# Side-chain changes in a minibinder against a SnoaL-like protein

The target is a SnoaL-like domain-containing protein from Micromonosporaceae.

Target sequence: MELETDQRQTMSSPSDLPELFRKAVDDGWVSDQRGAWLMRHFRATYFGSPEAFRDVTGYEAAVNGRGIPDLDLASRGTARAAALARRGATFARAALHRLNADYPDHPPASAYVSISEVDMDDEVVYVGDVTFVTTHHGEPPYLEDVEGLTANAVLVIDSAECVDPS

Starting binder sequence: MRSKEEVAKYILKLIAKVAKNEEDFKEYVKALLGDNNKEAVKLYYKIRIVAYEEGDDEFAYGTSFNSAKELLKELAKQ

Predicted complex (target, then binder):
Amino acid sequence: MELETDQRQTMSSPSDLPELFRKAVDDGWVSDQRGAWLMRHFRATYFGSPEAFRDVTGYEAAVNGRGIPDLDLASRGTARAAALARRGATFARAALHRLNADYPDHPPASAYVSISEVDMDDEVVYVGDVTFVTTHHGEPPYLEDVEGLTANAVLVIDSAECVDPS
Amino acid sequence: MRSKEEVAKYILKLIAKVAKNEEDFKEYVKALLGDNNKEAVKLYYKIRIVAYEEGDDEFAYGTSFNSAKELLKELAKQ
């Protein structure tokens, strides 16, 4: 899987920031007493229990993780993969910029944009996922092991890259 | 905004639309609750397609795989 070199492009098209992702950026971030940094919009619709996770990193990844909206995409193959990467990167940069702006003292944070294949009976379809974690002292680094899928490509965007407005 | 009970029941409705018969439905529920995440994700993507076709973007993109799985686990205890 090849990703376009311009995966960090500025947010300039409504199609690159689907409404769900725009709402998530607009609602901003919250931290909790466990030290988890959570997108407020995703926390509100996460129904799992934090006690199900061995560490805070895993909890963050589960709460903040979403499939990239893709059912309005007409493209296939590498063009589809590029569109998914562009959507994920646009969202990741916007969300991390918001985190930097609202909480200058936050722990280092990273977004993981992954492109994977799903075997849909009579065809293989590219799908994308995005999640966010922050650094937690004494915890192992996040392993991009998206539930049920082995990623074909992973783009990592660090919060340090997202200080300036895009 | 739908409650988690409403979302859980909607998930079962979506599975029923993807399933060919009652046996297939039971296998889909079992797959979502099981340890084979590859099959569970495939099924979850299928029900997202149905929700999108029905115009339910809130479910199609707003409910995470992990939340859907936890909702079904909770419903199965009843």

All structures and binding effects described here come from computation rather than experiment.

## Lys46Glu, Tyr61Lys and Leu71Phe

This mutant scores far below the starting design. Originally, binder Lys46 rests on target Met120, and binder Leu71 on target Phe47. Binder Tyr61 lies against the target's Leu20, Pro69 and Leu71 and hydrogen-bonds to its backbone at Asp70 and Leu71. The mutant cannot be placed reliably, so its contacts are unknown.

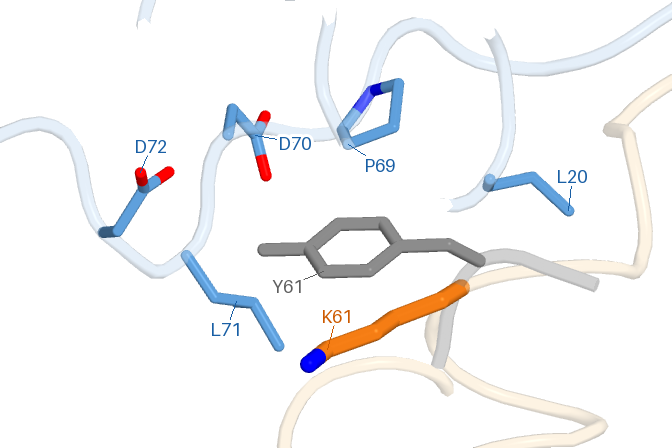
Tyr61Lys beside target Leu20, Pro69, Asp70 and Leu71, with the old side chain gray, the new one orange and target residues blue. These views use one predicted model apiece and draw its polar contacts as dashes; the text follows the consensus of the predictions, so the two can differ.

## Lys4Val, Ser67Leu and Glu70Tyr

Predicted affinity falls sharply. In the starting design, still the current lead, binder Lys4 leans on target Phe47, Ser67 hydrogen-bonds to that residue's backbone, and Glu70 meets target Gly48. Leucine lacks serine's hydroxyl, which may matter, but no dependable pose emerges to show it.

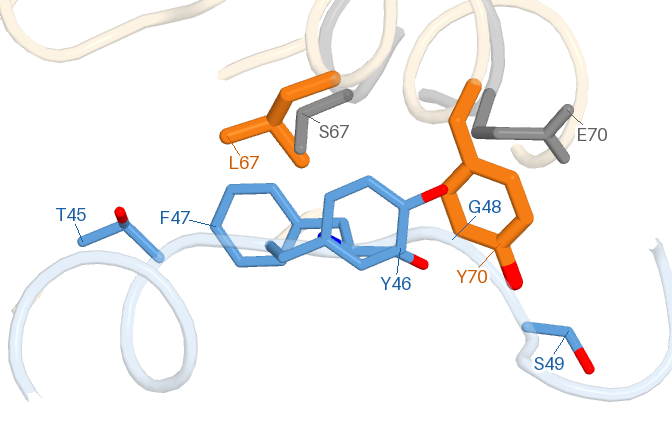
Ser67Leu and Glu70Tyr, laid onto the earlier pose, near target Tyr46, Phe47 and Gly48.

## Leu71Arg

The mutant ranks lower than the current lead. Binder Leu71, in helix 5, offers a nonpolar surface to target Phe47. A long, charged arginine is probably a poorer fit there, although the mutant's placement is uncertain.

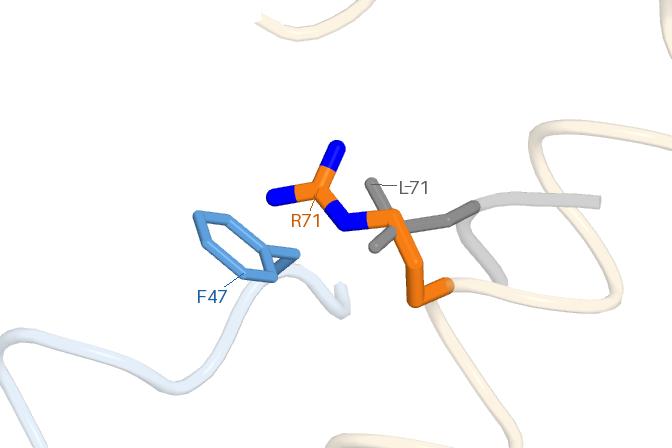
Leu71Arg, laid onto the earlier pose, beside target Phe47.

## Lys38Met, Tyr45Trp and Ser67Thr

These changes bring a large predicted loss. Binder Tyr45, in helix 3, hydrogen-bonds to target Asp70 and Arg80 while lying against Met120 and Val127. Tryptophan keeps a ring but gives up the hydroxyl. Binder Lys38 only grazes target Gly148, and threonine adds a branch where Ser67 bonds to the target backbone. With the pose unresolved, blame cannot be assigned.

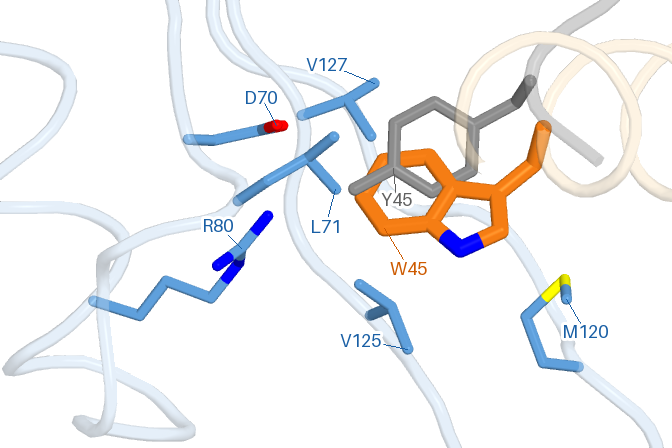
Tyr45Trp among target Asp70, Arg80, Met120 and Val127.

## Lys38Asp, Tyr45Glu and Asn66Lys

Predicted affinity falls. Binder Lys38 and Asn66 make only glancing contacts, so the well-connected Tyr45 is the natural suspect. Glutamate removes its ring and could put negative charge near target Asp70. This remains an inference, as no trustworthy complex is obtained.

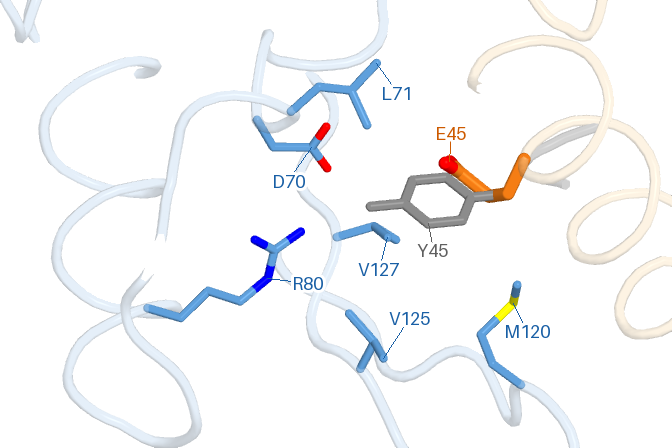
Tyr45Glu with target Asp70, Arg80, Met120 and Val127.

## Leu43Ile, Tyr52Trp and Thr63Ile

This mutant scores far above the starting design and becomes the current lead. Binder Trp52, in helix 3, covers target Leu71 as tyrosine did, but with a broader ring that may bury it better. Ile63, in a binder loop, brushes target Thr45 and Phe47, where threonine had no lasting contact. Position 43 stays off the interface, while binder Tyr45 now also reaches target Leu71. The gain belongs to the changes as a group.

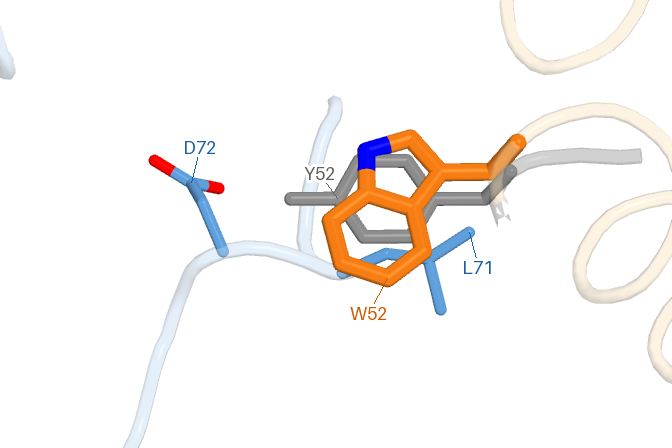
Tyr52Trp next to target Leu71 and Asp72.

## Val7Leu, Val41Arg and Tyr61Asp

The result is a large predicted loss. Binder Leu7 keeps valine's contact with target Phe47. Arg41 replaces a light touch on target Val118 with a hydrogen bond to Ser116 and a salt bridge to Asp129. Binder Asp61 merely skims target Leu20, giving up tyrosine's packing and backbone bonds along target Pro69 to Leu71.

Elsewhere, binder Arg48 pairs with target Asp70, but binder Tyr45 and Ile49 leave target Leu71, and binder Gly62 loses its backbone bond to target Arg66. The new salt bridges apparently do not make up for what is lost.

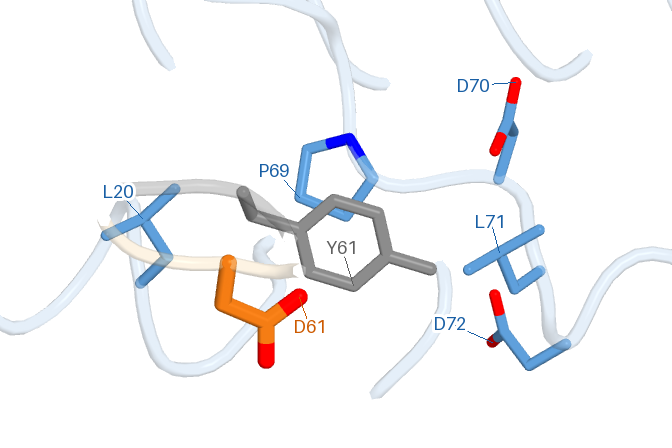
Tyr61Asp near target Leu20, Pro69, Asp70 and Leu71.

## Lys42His, Ile49Trp and Ser64Gln

This combination ranks much lower than the current lead, and its binding mode is unclear. Binder Lys42 lies on target Met120 and forms a salt bridge with Asp121, which the shorter, mostly neutral histidine is unlikely to preserve. Binder Ile49 and Ser64 sit against target Leu71 and Arg66 respectively, where larger side chains might cause crowding.

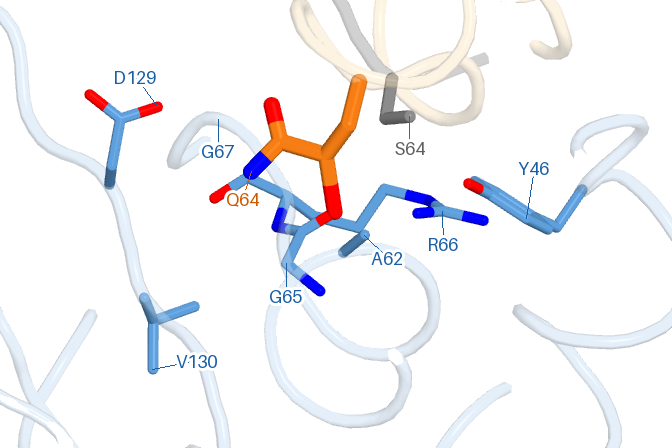
Ser64Gln near target Tyr46, Gly65, Arg66 and Gly67.

## Leu71Ile

Predicted affinity falls steeply. Isoleucine still meets target Phe47, and binder Ile63 even gains packing on that ring, so the contacts do not explain the result. Since arginine also fares poorly here, leucine's particular shape may matter. Isoleucine branches closer to the backbone and is generally less favorable in a helix.

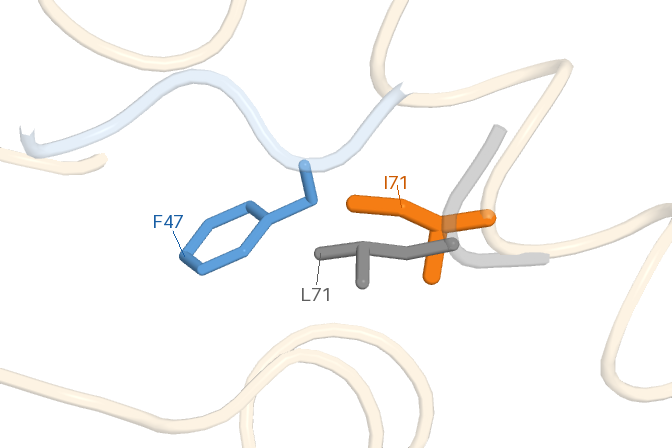
Leu71Ile against target Phe47.

## Arg2Lys, Lys46Glu and Ile63Pro

The mutant scores well below the current lead and yields no credible pose. In the lead, binder Lys46 lies on target Met120 and pairs with Asp121, so glutamate could turn attraction into repulsion. Proline also constrains the binder loop where Ile63 brushes target Thr45 and Phe47. Binder Arg2 has no persistent contact to lose.

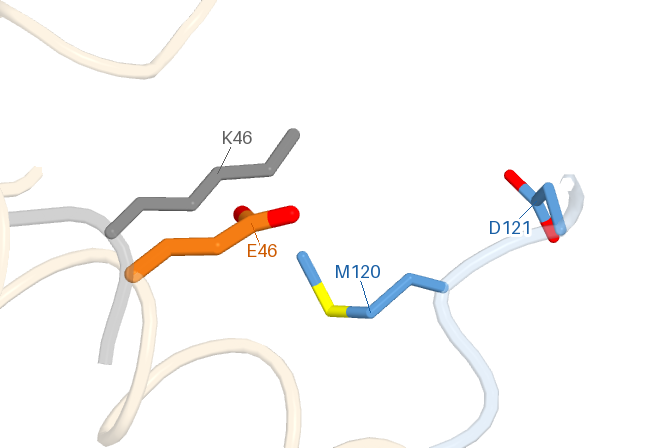
Lys46Glu beside target Met120 and Asp121.

## Lys46Phe

This single change causes a large predicted loss. Phenylalanine retains the contact with target Met120 but cannot form lysine's salt bridge to Asp121. Binder Ser67 also loses a hydrogen bond to the backbone of target Thr45. New contacts, from binder Arg48 to target Asp70 and binder Tyr61 to target Leu20, do not compensate. Together with the glutamate mutants, this suggests that position 46 needs positive charge.

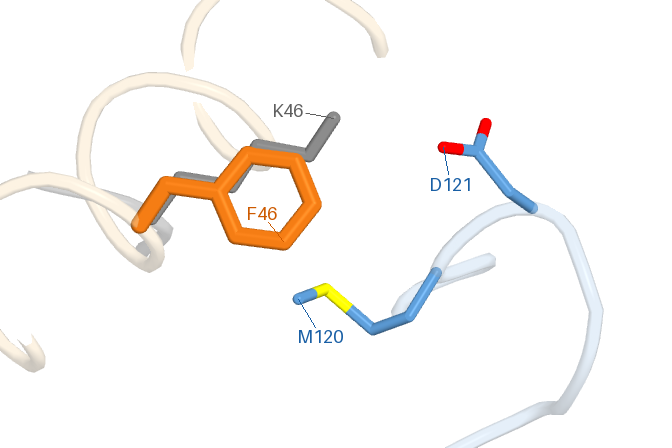
Lys46Phe alongside target Met120 and Asp121.

## Asp24Glu, Asn66Asp and Glu70Asn

Predicted affinity rises, and all three changes are carried forward. In helix 5, binder Asp66 hydrogen-bonds to and rests against target Tyr46, which asparagine only grazed. Binder Asn70 bonds to the backbone of target Phe47, where glutamate simply lay against Gly48. Binder Ile63 and Ser67 settle onto Phe47, though Ser67 gives up contacts with target Thr45 and Tyr46.

Position 24 remains away from the target. Short polar side chains seem to suit this target loop, but their individual contributions are not separated.

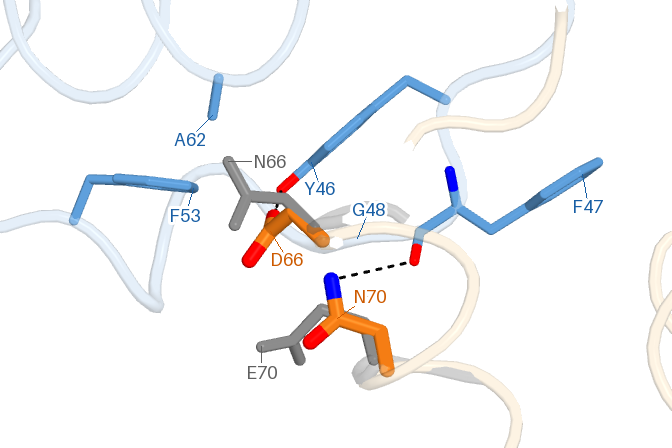
Glu70Asn and Asn66Asp near target Tyr46, Phe47 and Gly48.

## Tyr61Asp

The mutant ranks higher and becomes the current lead. In helix 4, binder Asp61 sits against target Leu20 and Pro69, whereas tyrosine contacted Pro69 and Leu71 and bonded to the latter's backbone. Binder Arg48 takes up packing on target Leu71 as Ile49 lets go, and binder Gly62 loses a backbone bond to target Thr45.

These contacts offer no clear reason for the gain. The same change featured in an earlier large predicted loss, which may therefore reflect its companions, Val7Leu and Val41Arg, or the different background.

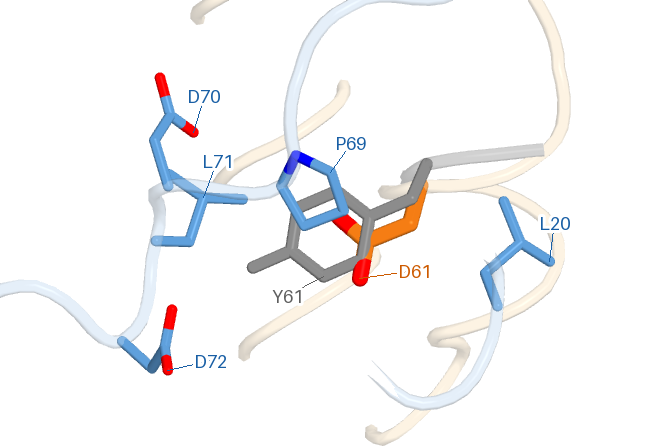
Tyr61Asp with target Leu20, Pro69 and Leu71.

## Trp52Tyr

Restoring tyrosine gives a large predicted loss. Both rings contact target Leu71, but with the smaller one, binder Arg48 no longer does. Tryptophan probably covers this hydrophobic spot more fully and may help position the arginine. Tested alone, the reversal supports a role for Trp52 in the earlier gain.

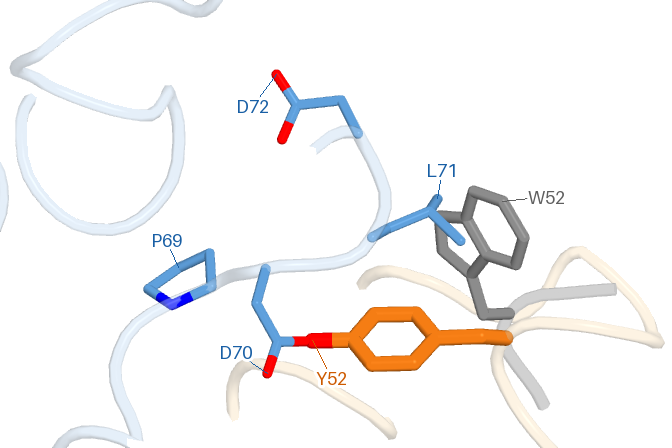
Trp52Tyr near target Pro69, Asp70 and Leu71.

## Lys4Ile, Arg48Tyr and Ile49Phe

This mutant scores far below the current lead. Binder Arg48 pairs with target Asp70 while resting on Leu71, and tyrosine cannot supply that charge. Phenylalanine adds bulk where binder Ile49 just reaches target Leu71, and isoleucine replaces binder Lys4 against target Phe47. The pose is too uncertain to distinguish these effects.

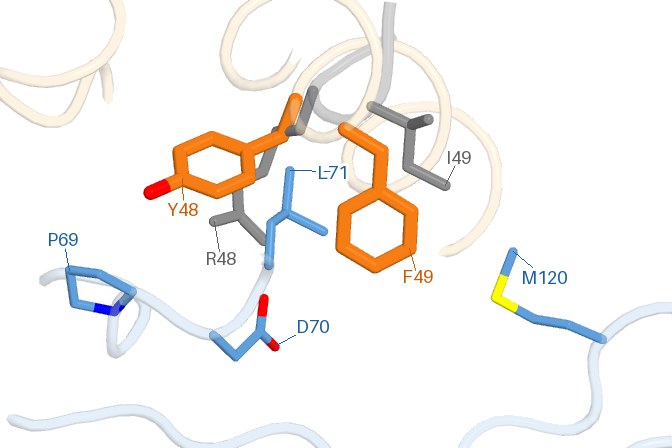
Arg48Tyr and Ile49Phe near target Asp70, Leu71 and Met120.

## Gly34Ser, Val41Lys and Trp52Tyr

Predicted affinity falls, and the binder shifts on the target. Binder Lys41 trades valine's packing on target Val118 for a salt bridge to Glu144, while Tyr52 spreads over target Pro69, Asp70 and Leu71. Position 34 stays out of contact.

Binder Tyr45 moves to target Val118 and Asp129, losing its hydrogen bond to Asp70, and binder Lys42 parts from target Met120 and Asp121. Trp52Tyr is unfavorable by itself, so the loss cannot be pinned on Lys41.

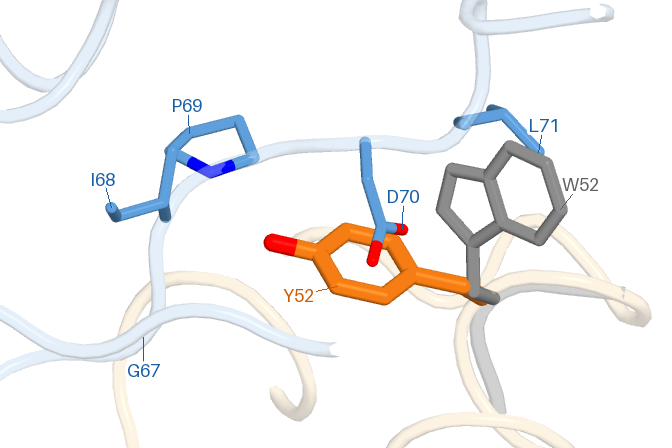
Trp52Tyr near target Pro69, Asp70 and Leu71, with the old binder laid onto the new pose.

## Asp61Tyr, Asp66Tyr and Ser67Val

These changes rank much lower, with no well-defined pose. The first undoes the favorable aspartate beside target Leu20 and Pro69. The others replace the small binder side chains that hydrogen-bond to target Tyr46 and the Phe47 backbone. Tyrosine may be too large for its place, and valine has no hydroxyl.

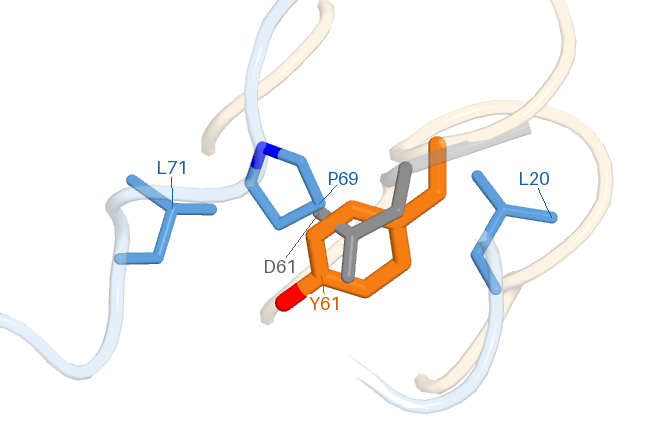
Asp61Tyr beside target Leu20, Pro69 and Leu71.

## Trp52Tyr, Ser67Gly and Asn70Leu

Predicted affinity falls a long way, and the mutant's position is doubtful. Besides shrinking the ring on target Leu71, the changes remove the polar groups with which binder Ser67 and Asn70 engage the backbone of target Phe47. Glycine may also loosen helix 5. Their separate costs are unknown.

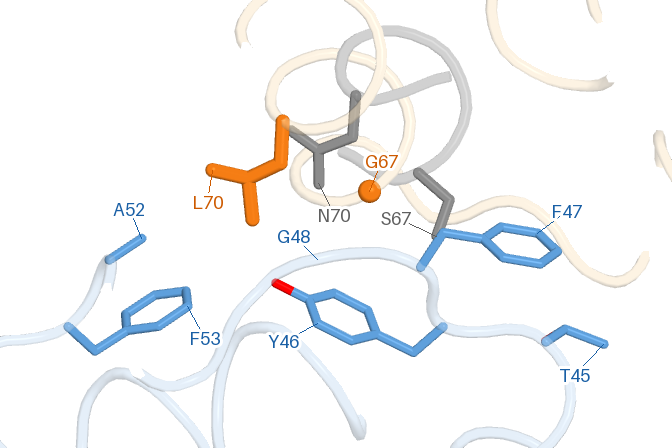
Asn70Leu and Ser67Gly near target Tyr46, Phe47 and Gly48.

## The resulting design

The best design carries Asp24Glu, Leu43Ile, Tyr52Trp, Tyr61Asp, Thr63Ile, Asn66Asp and Glu70Asn. It scores far above the start, and its interface is predicted with confidence.

Final binder sequence: MRSKEEVAKYILKLIAKVAKNEEEFKEYVKALLGDNNKEAVKIYYKIRIVAWEEGDDEFADGISFDSAKNLLKELAKQ

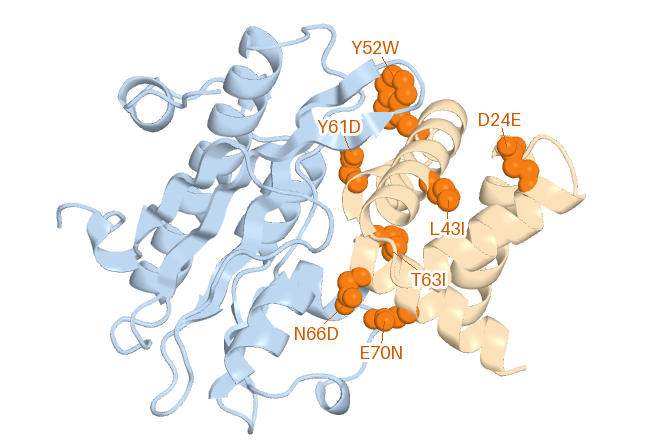
The final complex, with the target pale blue, the binder pale orange and side chains that differ from the start as orange spheres.

## What the predictions favor against this target

On binder helix 3, the predictions favor tryptophan at 52 over target Leu71 and lysine at 46 beside target Asp121, both backed by single changes. Binder Tyr45 combines hydrogen bonds to target Asp70 and Arg80 with nonpolar packing, while binder Lys42 and Arg48 pair with target Asp121 and Asp70. These three look worth keeping, though they are only altered in combinations. In helix 4, aspartate at 61 is preferred to tyrosine in the improved background.

Around target Tyr46 to Gly48, the favored binder offers short hydrogen-bonding side chains at 66, 67 and 70, with Ile63 and Leu71 against target Phe47.

The predictions argue against shrinking binder Trp52, removing the charge of Lys46, or replacing the binder's Leu71, even with isoleucine. Combinations that replace Ser67 or put a positive charge at 41 also fare poorly, and a new salt bridge is no assurance of a gain when established contacts are lost.